A surface that mixes small hydrophobic side chains with amides, hydroxyls and charges poses a double problem: a binder must cover the nonpolar parts without leaving buried polar groups unpaired. Here that surface belonged to a DUF4839 domain-containing protein from Streptomyces, possibly a single domain of it, and the binder was an antibody Fv. All structures and effects on binding were computed from predictions of the interface, not measured.

Target: MITAQNSPEFAALLKAAPCGEANVNFATEHEGQTVAFDGSIRHMAAHADDQTRYDFLLGPGDKGPQTTDGPNFKYEDVNTGNLHLTGKEVPATIAVGDEFRFIAEVIEFNTAQCLFRLAPVSTETR

Starting Fv: VH: DVQLQQSGAELVRPGASVKLSCKASGYTFELFAIHWVKQTPVHGLEWIGAIFPAYGYDAYSQKFKGKATKTADKSSSTAYMELRSLTSEDSAVYYCTINHVLKEELEYWGQGTLVTVSS VL: DIVMTQSPKSMSMSVGERVTLSCKASENVYKAVSWYQQKPEQSPKLLIYGASNRKTGVPDRFTGSGSATDFTLTLSSVQAEDLADYYCGQYYLGKATFGAGTKLELK

Predicted starting complex, target first:
């Protein structure tokens, strides 16, 4: 599991611009590996017409939609079960600005939209 | 319904500047990237540049650096592009186009603004 | 800038024929390619995004394929309403360029 504490490369990525070759290189080199980071939900949208599944835009740091540092991480086509919410006092609802420790699998960097695609493994309350 | 309304046609003299606008409605402005595209019969579609409000990022085509300046105003949901030091080669149709940062298929084009530079 | 070389420049077709348009990128653009249709006096319309994903409402006779540097748009059976100019565009890492276009005409 890759974290900012054990990977200088990942620590640097979390502070870098959201759109660049560093994102491409990290995603290519670490495809299928698990990352963990403290972050927040920047945006949510229903996936297609299905109100039970969402696309999430996540970002590193605790400032929610106001931070502009680091990658724009995307979960695609997930429901609340896919997040595997754990920890003390798991919230009844998920909203923009909510802060968690995200544990996720590296899928790819979408070079068309500059989105770092992840798959959720677990989502821990902090 | 998403709508992009571009400003009206411009007839301008060489050496002048023009500021084009693109007003968006029917969606959340900051969730879309905003692009400007030039079209002429000779060169077809040419990308000028983009603003990604959600990312705090922008980019220009190398060809249009120094010619074009783009800005966005979130409060009015309006994007602007200024073209300076106009020549006859700047005569074209200029499109604004937007695409959603999360839903890749959501892309919309404005109706275009004709700019004619005549001496 | 990444150059998109589009071919052919024009093509004359009969209704019902299969058409393949080509677009080649000067650098690896992964799948950051779109295809557009433009009819006279209209704005371009998105057909294909991400190299191979059809926009909702686009007929399934339109198929996009390719990755890295070589991309194609295939029309399995051309209809009269498909006669237009077609453009590919790449948008790797937030910067875009377009091919010069292909005019599809009725024979």
């Amino acid at each position: 599991m890759i974290t900012a504490q054990n990977s200088p490369e990942f620590a640097a990525l979390l502070k870098a611009a959201p759109c660049g070759e560093a994102n491409v290189n990290f995603a290519t080199e670490h495809e299928g590996q698990t990352v963990a980071f403290d972050g927040s939900i920047r945006h949510m949208a229903a996936h297609a017409d299905d109100q039970t599944r969402y696309d999430f835009l996540l970002g590193p740091g605790d400032k929610g939609p106001q931070t502009t540092d680091g990658p724009n991480f995307k979960y695609e086509d997930v429901n609340t079960g896919n997040l595997h919410l754990t920890g003390k006092e798991v919230p009844a609802t998920i909203a923009v600005g909510d802060e968690f420790r995200f544990i996720a699998e590296v899928i790819e960097f979408n070079t068309a939209q500059c989105l770092f695609r992840l798959a959720p493994v677990s989502t821990e309350t902090r | 319904d998403v709508q992009l309304q571009q400003s009206g046609a411009e007839l301008v003299r060489p050496g002048a500047s023009v500021k084009l606008s693109c007003k968006a409605s029917g969606y959340t402005f900051e969730l879309f990237a905003i692009h400007w595209v030039k079209q002429t019969p000779v060169h077809g579609l040419e990308w000028i540049g983009a603003i990604f409000p959600a990312y705090g990022y922008d980019a220009y085509s190398q060809k249009f650096k120094g010619k074009a300046t783009k800005t966005a105003d979130k409060s009015s949901s309006t994007a602007y592009m200024e073209l300076r030091s106009l020549t006859s080669e700047d005569s074209a149709v200029y499109y604004c186009t937007i695409n959603h940062v999360l839903k890749e298929e959501l892309e919309y084009w404005g109706q275009g603004t004709l700019v004619t530079v005549s001496s | 800038d990444i150059v998109m070389t589009q071919s052919p420049k024009s093509m004359s077709m009969s209704v019902g024929e299969r058409v393949t348009l080509s677009c080649k990128a000067s650098e690896n653009v992964y799948k950051a390619v779109s295809w557009y249709q433009q009819k006279p006096e209209q704005s371009p319309k998105l057909l294909i995004y991400g190299a191979s994903n059809r926009k909702t409402g686009v007929p399934d006779r339109f198929t996009g394929s390719g990755s890295a540097t070589d991309f194609t748009l295939t029309l399995s059976s051309v209809q009269a309403e498909d006669l237009a100019d077609y453009y590919c565009g790449q948008y790797y890492l937030g910067k875009a360029t377009f091919g010069a276009g292909t005019k599809l005409e009725l024979k």

Heavy- and light-chain residues carry the prefixes H: and L:, numbered sequentially along each chain; target residues have no prefix. Each mutant was made from, and compared with, the best design so far, called the parent.

The first mutant had lysine in place of H:Tyr57, a CDR-H2 residue that grazed Cys19. Binding to the target was examined, and the prediction was a loss. The lysine lay against Pro18, where a flexible, charged chain probably made a poorer cover than a ring.

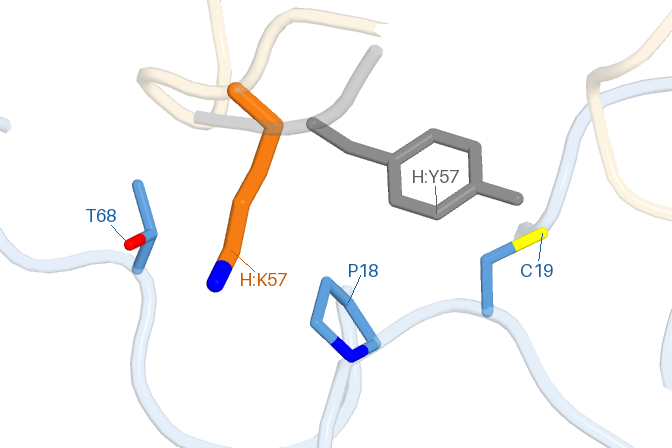
Lysine in place of H:Tyr57 near Pro18, Cys19 and Thr68, with the old side chain gray, the new one orange and target residues blue. Each close-up shows one of several predicted models, with close polar atoms joined by dashes; a bond that most other predictions lack is treated as absent in the text.

Serine in place of L:Ala32 added a hydroxyl where CDR-L1 rested on Ala112. The computed verdict was impairment. The serine kept that contact and hydrogen-bonded to Thr111, and the H:Lys103 backbone bonded to Gln113. These bonds may not have repaid the cost of stripping water from the hydroxyl.

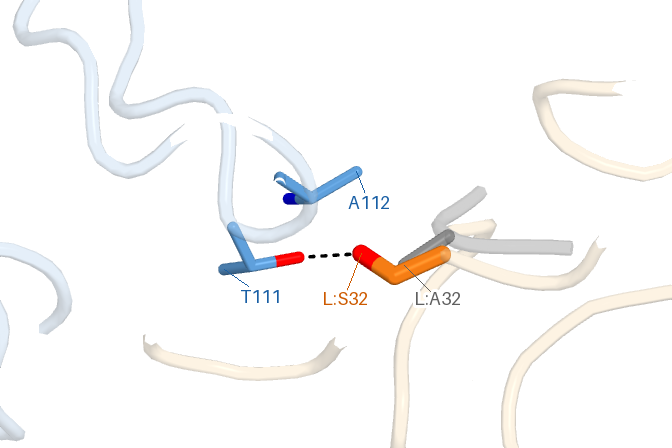
Serine in place of L:Ala32, with Thr111 and Ala112.

Next came serine in place of H:Thr28, isoleucine in place of H:Leu31 and histidine in place of H:Lys103. The threonine had no lasting contact, the leucine lay against His43, and the lysine brushed Ala45, Ala46, Ala48 and Gln113. Predicted binding improved, and this mutant became the parent. H:Ser28 stayed clear, H:Ile31 kept His43, and H:His103 lightly met Asp55 and Gln113, while L:Leu93 left Val24. The contacts did not explain the gain or single out an edit.

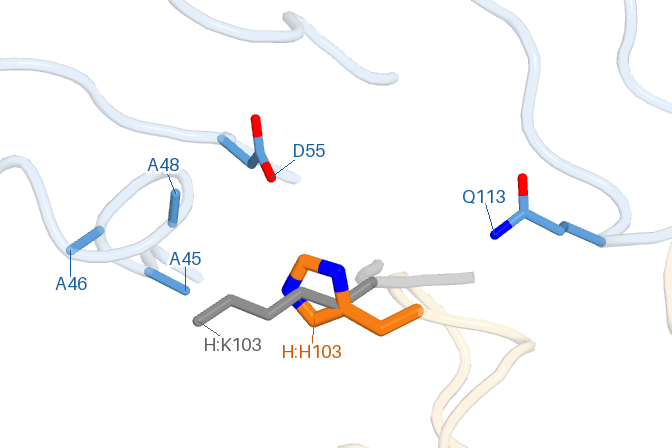
Histidine in place of H:Lys103, with Ala45, Ala46, Ala48, Asp55 and Gln113.

Another mutant combined arginine in place of H:Ala54, tyrosine in place of H:Gly56 and glutamine in place of H:Val101. The alanine made no regular contact, the glycine skimmed Thr68, and the valine's backbone hydrogen-bonded to Gln113. Predicted affinity decreased sharply. The complex could not be modelled reliably; crowding in CDR-H2 was one possible cause.

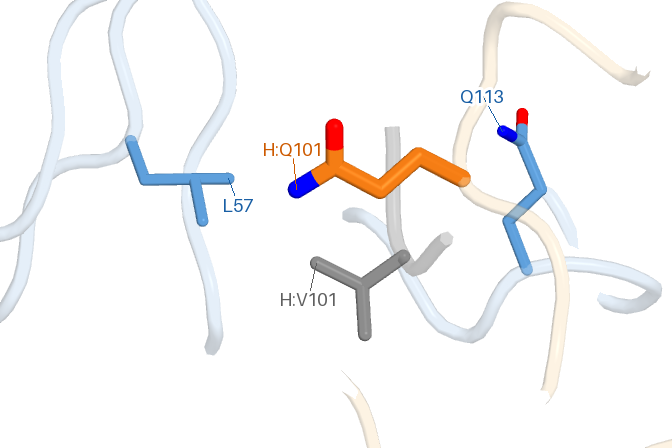
Glutamine in place of H:Val101, overlaid on the parent's pose near Leu57 and Gln113.

Lysine in place of H:Tyr57 returned, with lysine in place of H:Glu104 and arginine in place of L:Gly94. The tyrosine now rested on Pro18 and Cys19, the glutamate lay against Gln113, and the glycine grazed Cys19 and Cys114. This was likely a far poorer binder than the parent. No dependable pose emerged, perhaps because so much positive charge suited these largely uncharged loops badly.

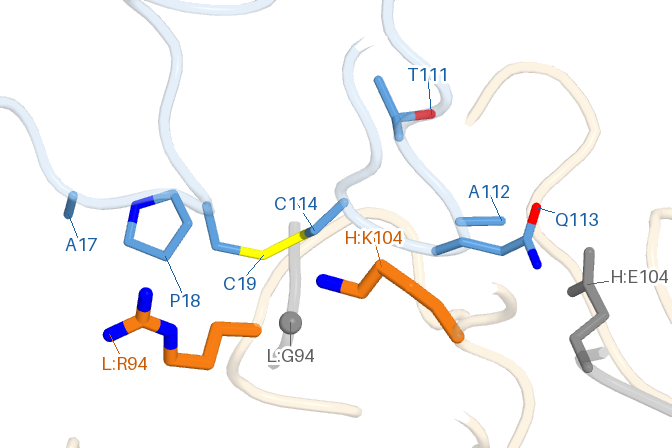
Lysine in place of H:Glu104 and arginine in place of L:Gly94, overlaid on the parent's pose near Cys19, Gln113 and Cys114.

Valine in place of L:Gly94 then altered that lightly touching CDR-L3 position alone. With it, modelled binding held steady, and the parent was kept. The valine made a backbone-to-backbone hydrogen bond with Thr111, H:Tyr55 reached Leu57, and H:Asn99 bonded to Gln113. However, Gln113 lost its backbone bonds from H:Val101 and H:Leu102 and its contact with H:Glu104, so gains and losses apparently balanced.

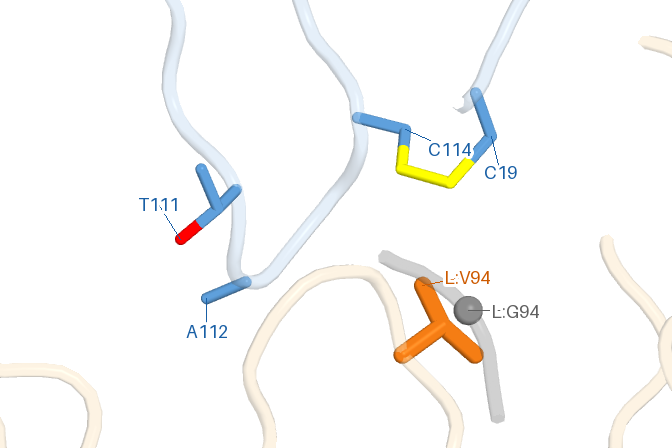
Valine in place of L:Gly94, with Cys19, Thr111, Ala112 and Cys114.

The light chain next received isoleucine in place of L:Tyr30, which skimmed Val24 and Thr111, along with isoleucine in place of L:Ala32 and lysine in place of L:Tyr91, both of which rested on Ala112. The predicted result was a loss relative to the parent. The lysine still met Ala112, but neither isoleucine held a contact. The pose shifted, costing the heavy chain its packing against His43 and its backbone bonds to Gln113. Reshaping the pocket around Ala112 may have unseated the Fv.

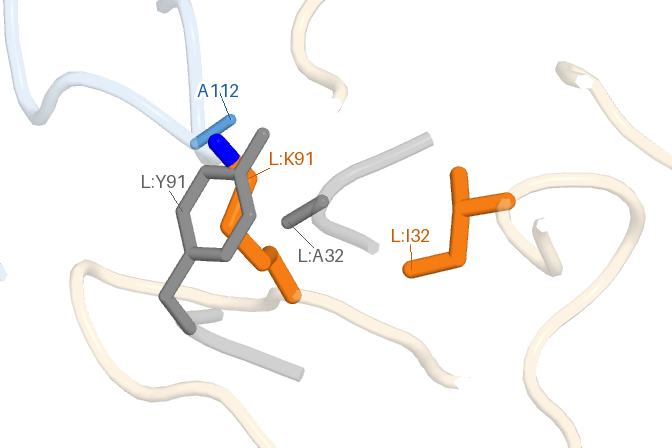
Lysine in place of L:Tyr91 and isoleucine in place of L:Ala32, with Ala112.

Lysine in place of L:Tyr92 replaced a CDR-L3 residue that hydrogen-bonded to Glu21 and leaned on Thr111. The computed verdict was severe impairment, and the binder's placement became uncertain. Although lysine could in principle pair with glutamate, it probably could not replace a rigid ring that both covered the surface and positioned a hydroxyl.

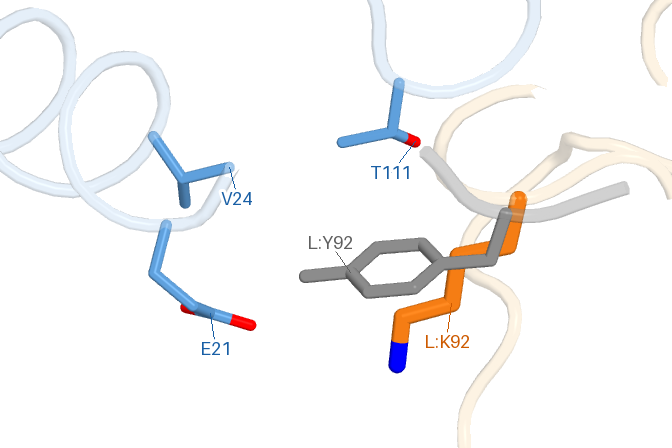
Lysine in place of L:Tyr92, with Glu21, Val24 and Thr111.

The following mutant carried serine in place of H:Gly56, at the edge of Thr68, with glutamine in place of L:Ala32 and proline in place of L:Tyr91, both against Ala112. Predicted binding deteriorated. The serine still grazed Thr68 and the proline kept Ala112, but the glutamine only brushed Thr111. L:Gly94 gained a backbone bond to Thr111, while H:Val101, H:Leu102 and H:Glu104 lost their hold on Gln113. Changes around Ala112 again seemed to disturb CDR-H3.

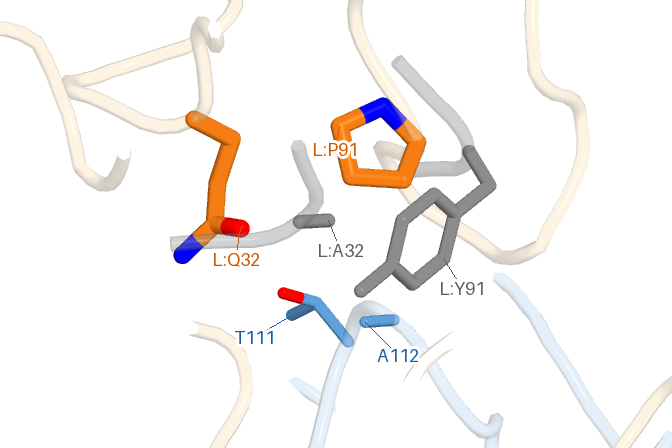
Proline in place of L:Tyr91 and glutamine in place of L:Ala32, with Thr111 and Ala112.

Valine in place of H:Ala54 was combined with isoleucine in place of H:Val101 and lysine in place of H:His103. Beforehand, the alanine stood clear, the valine's backbone bonded to Gln113, and the histidine lightly touched Asp55 and Gln113. Computed affinity was maintained, leaving the parent unchanged. H:Val54 skimmed Arg42 and Leu57, H:Ile101 kept the backbone bond, and H:Lys103 bonded to the Ala46 backbone. The edits could have been individually neutral or mutually cancelling.

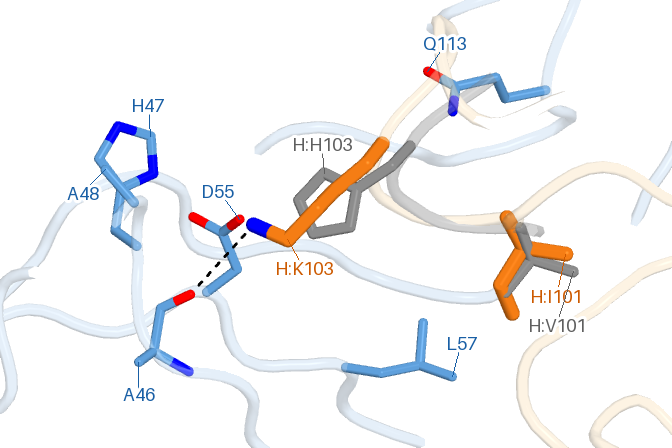
Lysine in place of H:His103 and isoleucine in place of H:Val101, with Ala46, Asp55, Leu57 and Gln113.

Arginine in place of H:Tyr57 exchanged the ring over Pro18 and Cys19 for a guanidinium group. The mutant was likely a much poorer binder. The arginine kept Pro18 but not Cys19, and H:Val101 lost its bond to Gln113, although H:Glu104 reached Ala112. As with lysine, a cation appeared ill suited to this nonpolar patch.

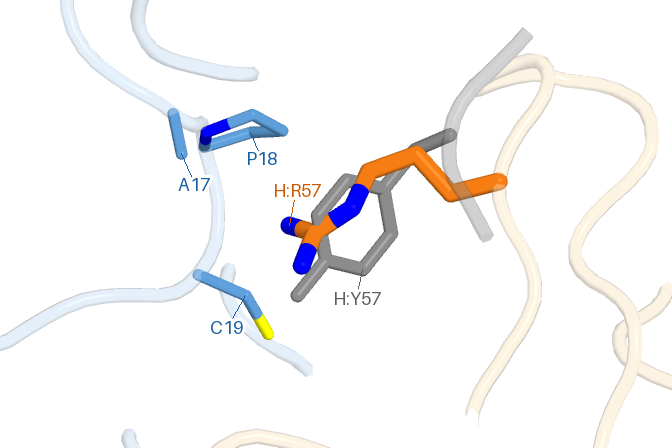
Arginine in place of H:Tyr57, with Ala17, Pro18 and Cys19.

Isoleucine in place of H:Val101, whose backbone bonded to Gln113, was then made alone. With it, predicted binding improved, and the edit was carried forward. That bond survived, H:Asn99 and the H:His100 backbone also bonded to Gln113, and L:Tyr30 settled on Val24, though H:Leu102 lost its own bond to Gln113. The slightly larger branched side chain probably reseated CDR-H3. In hindsight, its earlier companions, H:Val54 and H:Lys103, had together apparently masked this benefit.

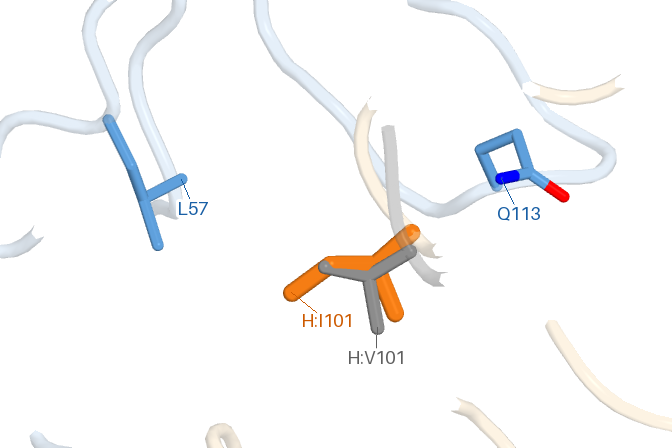
Isoleucine in place of H:Val101, with Leu57 and Gln113.

The next edits were leucine in place of H:Ile31, which lay against His43, and valine in place of H:Ala54 and threonine in place of H:Asp58, both out of steady contact. Examination of binding returned a predicted loss. The leucine kept His43, the valine grazed Pro65, and the threonine stayed clear. H:Leu102 regained its bond to Gln113, but H:Tyr55, H:Asn99 and H:His100 lost theirs, which plausibly accounted for the decline.

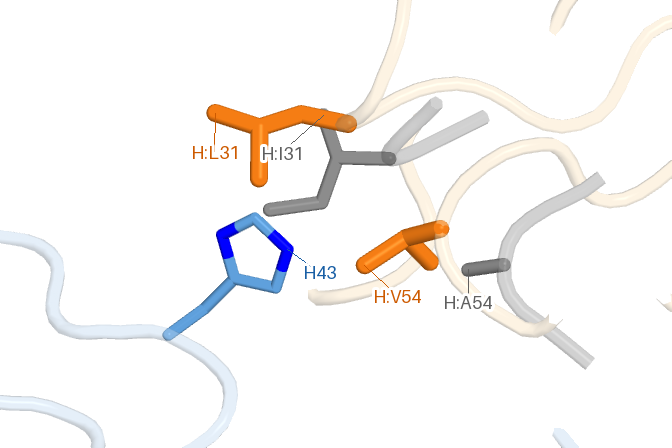
Valine in place of H:Ala54 and leucine in place of H:Ile31, with His43.

Threonine in place of H:Ile31, valine in place of H:Tyr57 and glycine in place of H:His103 trimmed side chains that respectively touched His43, touched Cys19, and skimmed Ala45, Ala46 and Asp55. The modelled verdict was heavy impairment. The threonine kept His43, the valine met Pro18 and Thr68 instead of Cys19, and the glycine brushed Gln113. H:Ile101 and H:Leu102 moved against His43, and Gln113 again traded its bonds with H:Tyr55, H:Asn99 and H:His100 for one with H:Leu102. Losing the ring at H:57 may have contributed, as could a more flexible CDR-H3.

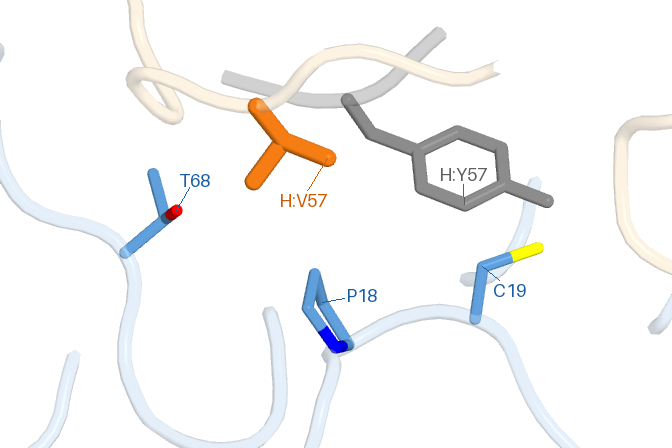
Valine in place of H:Tyr57, with Pro18, Cys19 and Thr68.

Leucine in place of H:Ile31, beside His43, was then joined by aspartate in place of H:His100, whose backbone bonded to Gln113, and lysine in place of H:Leu106, which stood off the target. Predicted binding improved, and all three edits passed into the parent. The leucine kept His43, the aspartate only grazed Gln113, and the lysine stayed clear. Elsewhere, the H:Ala54 backbone bonded to Arg42 and H:His103 to Asp55, while L:Leu93 lost its packing against Thr111. The benefit seemed indirect, perhaps from a repositioned CDR-H3, and could not be assigned to one edit.

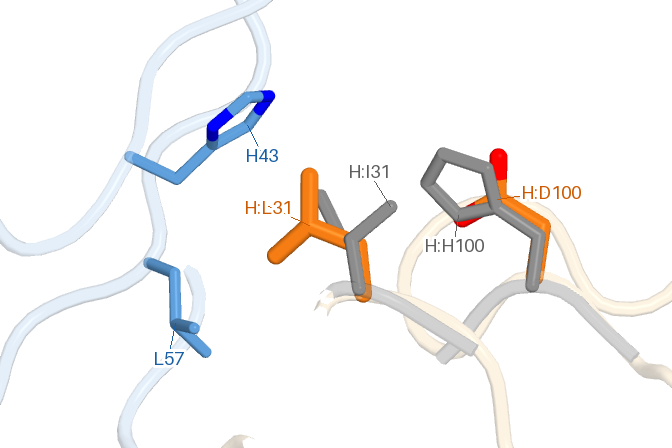
Leucine in place of H:Ile31 and aspartate in place of H:His100, with His43 and Leu57.

A further mutant had tyrosine in place of H:Phe52, glutamine in place of H:Tyr55 and serine in place of L:Gly94. The phenylalanine grazed Gln113, and the glycine skimmed Cys19, Thr111, Ala112 and Cys114. H:Tyr55 nestled among Pro18, Asn72, Cys114 and Leu115 and bonded to the Gln113 backbone. Computed affinity decreased. H:Gln55 managed only a hydrogen bond to Asn72, H:Tyr52 lost contact, and L:Ser94 brushed the cysteines. The bonds from H:Ala54 to Arg42 and from H:Glu104 to Asn110 also disappeared. Removing the well-enclosed ring was the likeliest cause, though it was not tested alone.

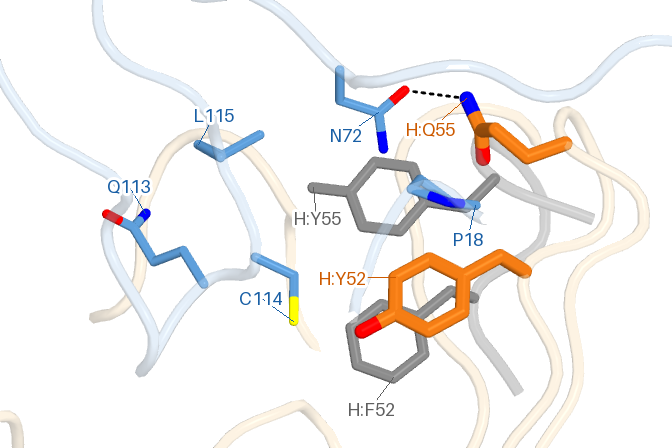
Glutamine in place of H:Tyr55 and tyrosine in place of H:Phe52, with Pro18, Asn72, Gln113, Cys114 and Leu115.

Glutamine in place of L:Tyr92 replaced a side chain that now lay across Glu21, Val24 and Thr111 while hydrogen-bonding to Glu21. This was likely a far poorer binder than the parent. The glutamine bonded to Thr111, and L:Leu93 regained its packing there, but the tyrosine's contacts with Glu21 and Val24 were gone. Together with the lysine result, this suggested that hydrogen-bonding ability could not substitute for the ring.

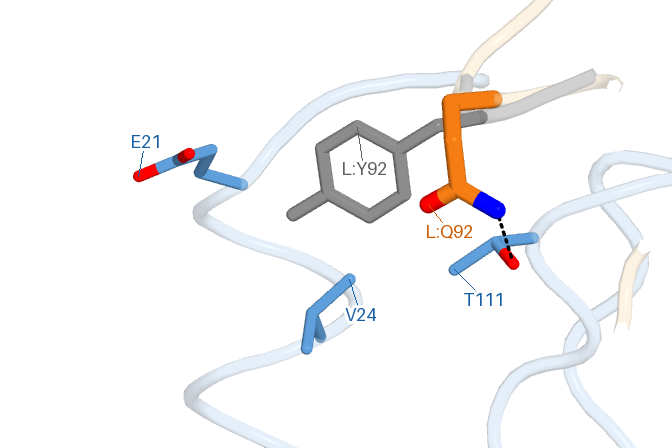
Glutamine in place of L:Tyr92, with Glu21, Val24 and Thr111.

The best design overall differed from the start by H:Ser28, H:Asp100, H:Ile101, H:His103 and H:Lys106, with H:Leu31 restored and the light chain unchanged. It had a confidently modelled interface and was predicted to bind far better than the starting Fv.

Final Fv: VH: DVQLQQSGAELVRPGASVKLSCKASGYSFELFAIHWVKQTPVHGLEWIGAIFPAYGYDAYSQKFKGKATKTADKSSSTAYMELRSLTSEDSAVYYCTINDILHEEKEYWGQGTLVTVSS VL: DIVMTQSPKSMSMSVGERVTLSCKASENVYKAVSWYQQKPEQSPKLLIYGASNRKTGVPDRFTGSGSATDFTLTLSSVQAEDLADYYCGQYYLGKATFGAGTKLELK

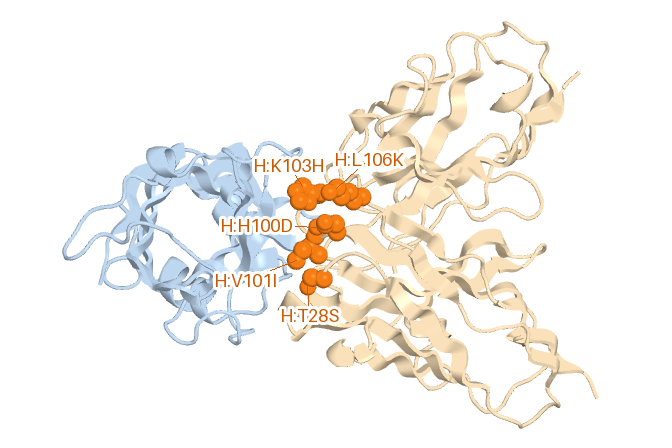
The final complex, with the target pale blue, the binder pale orange and side chains that differ from the start as orange spheres.

The predictions favored a binder that held the target loop from Asn110 to Cys114 between its two chains and covered the neighbouring surface with tyrosines. L:Tyr92 spanned Glu21, Val24 and Thr111, H:Tyr57 covered Cys19, and H:Tyr55 filled the space by Pro18, Asn72 and Leu115. Ala112 was best met by the small, nonpolar L:Ala32 alongside L:Tyr91, while L:Leu93 lay over Cys19 to Glu21 and paired its backbone with Thr111.

In CDR-H3, the predictions preferred isoleucine to valine at H:101, with its backbone bonded to Gln113. The favored design also set leucines at H:102 against Leu57 and Lys74 and at H:31 against His43, with polar partners at H:103 for Asp55 and H:104 for Asn110. The predictions argued against cations at H:57, lysine or glutamine at L:92 and a hydroxyl at L:32. Less directly, they discouraged bulk at L:32 or H:54 and loss of the ring at H:55. A new hydrogen bond was no assurance of better predicted binding, particularly when it came at the cost of aromatic packing.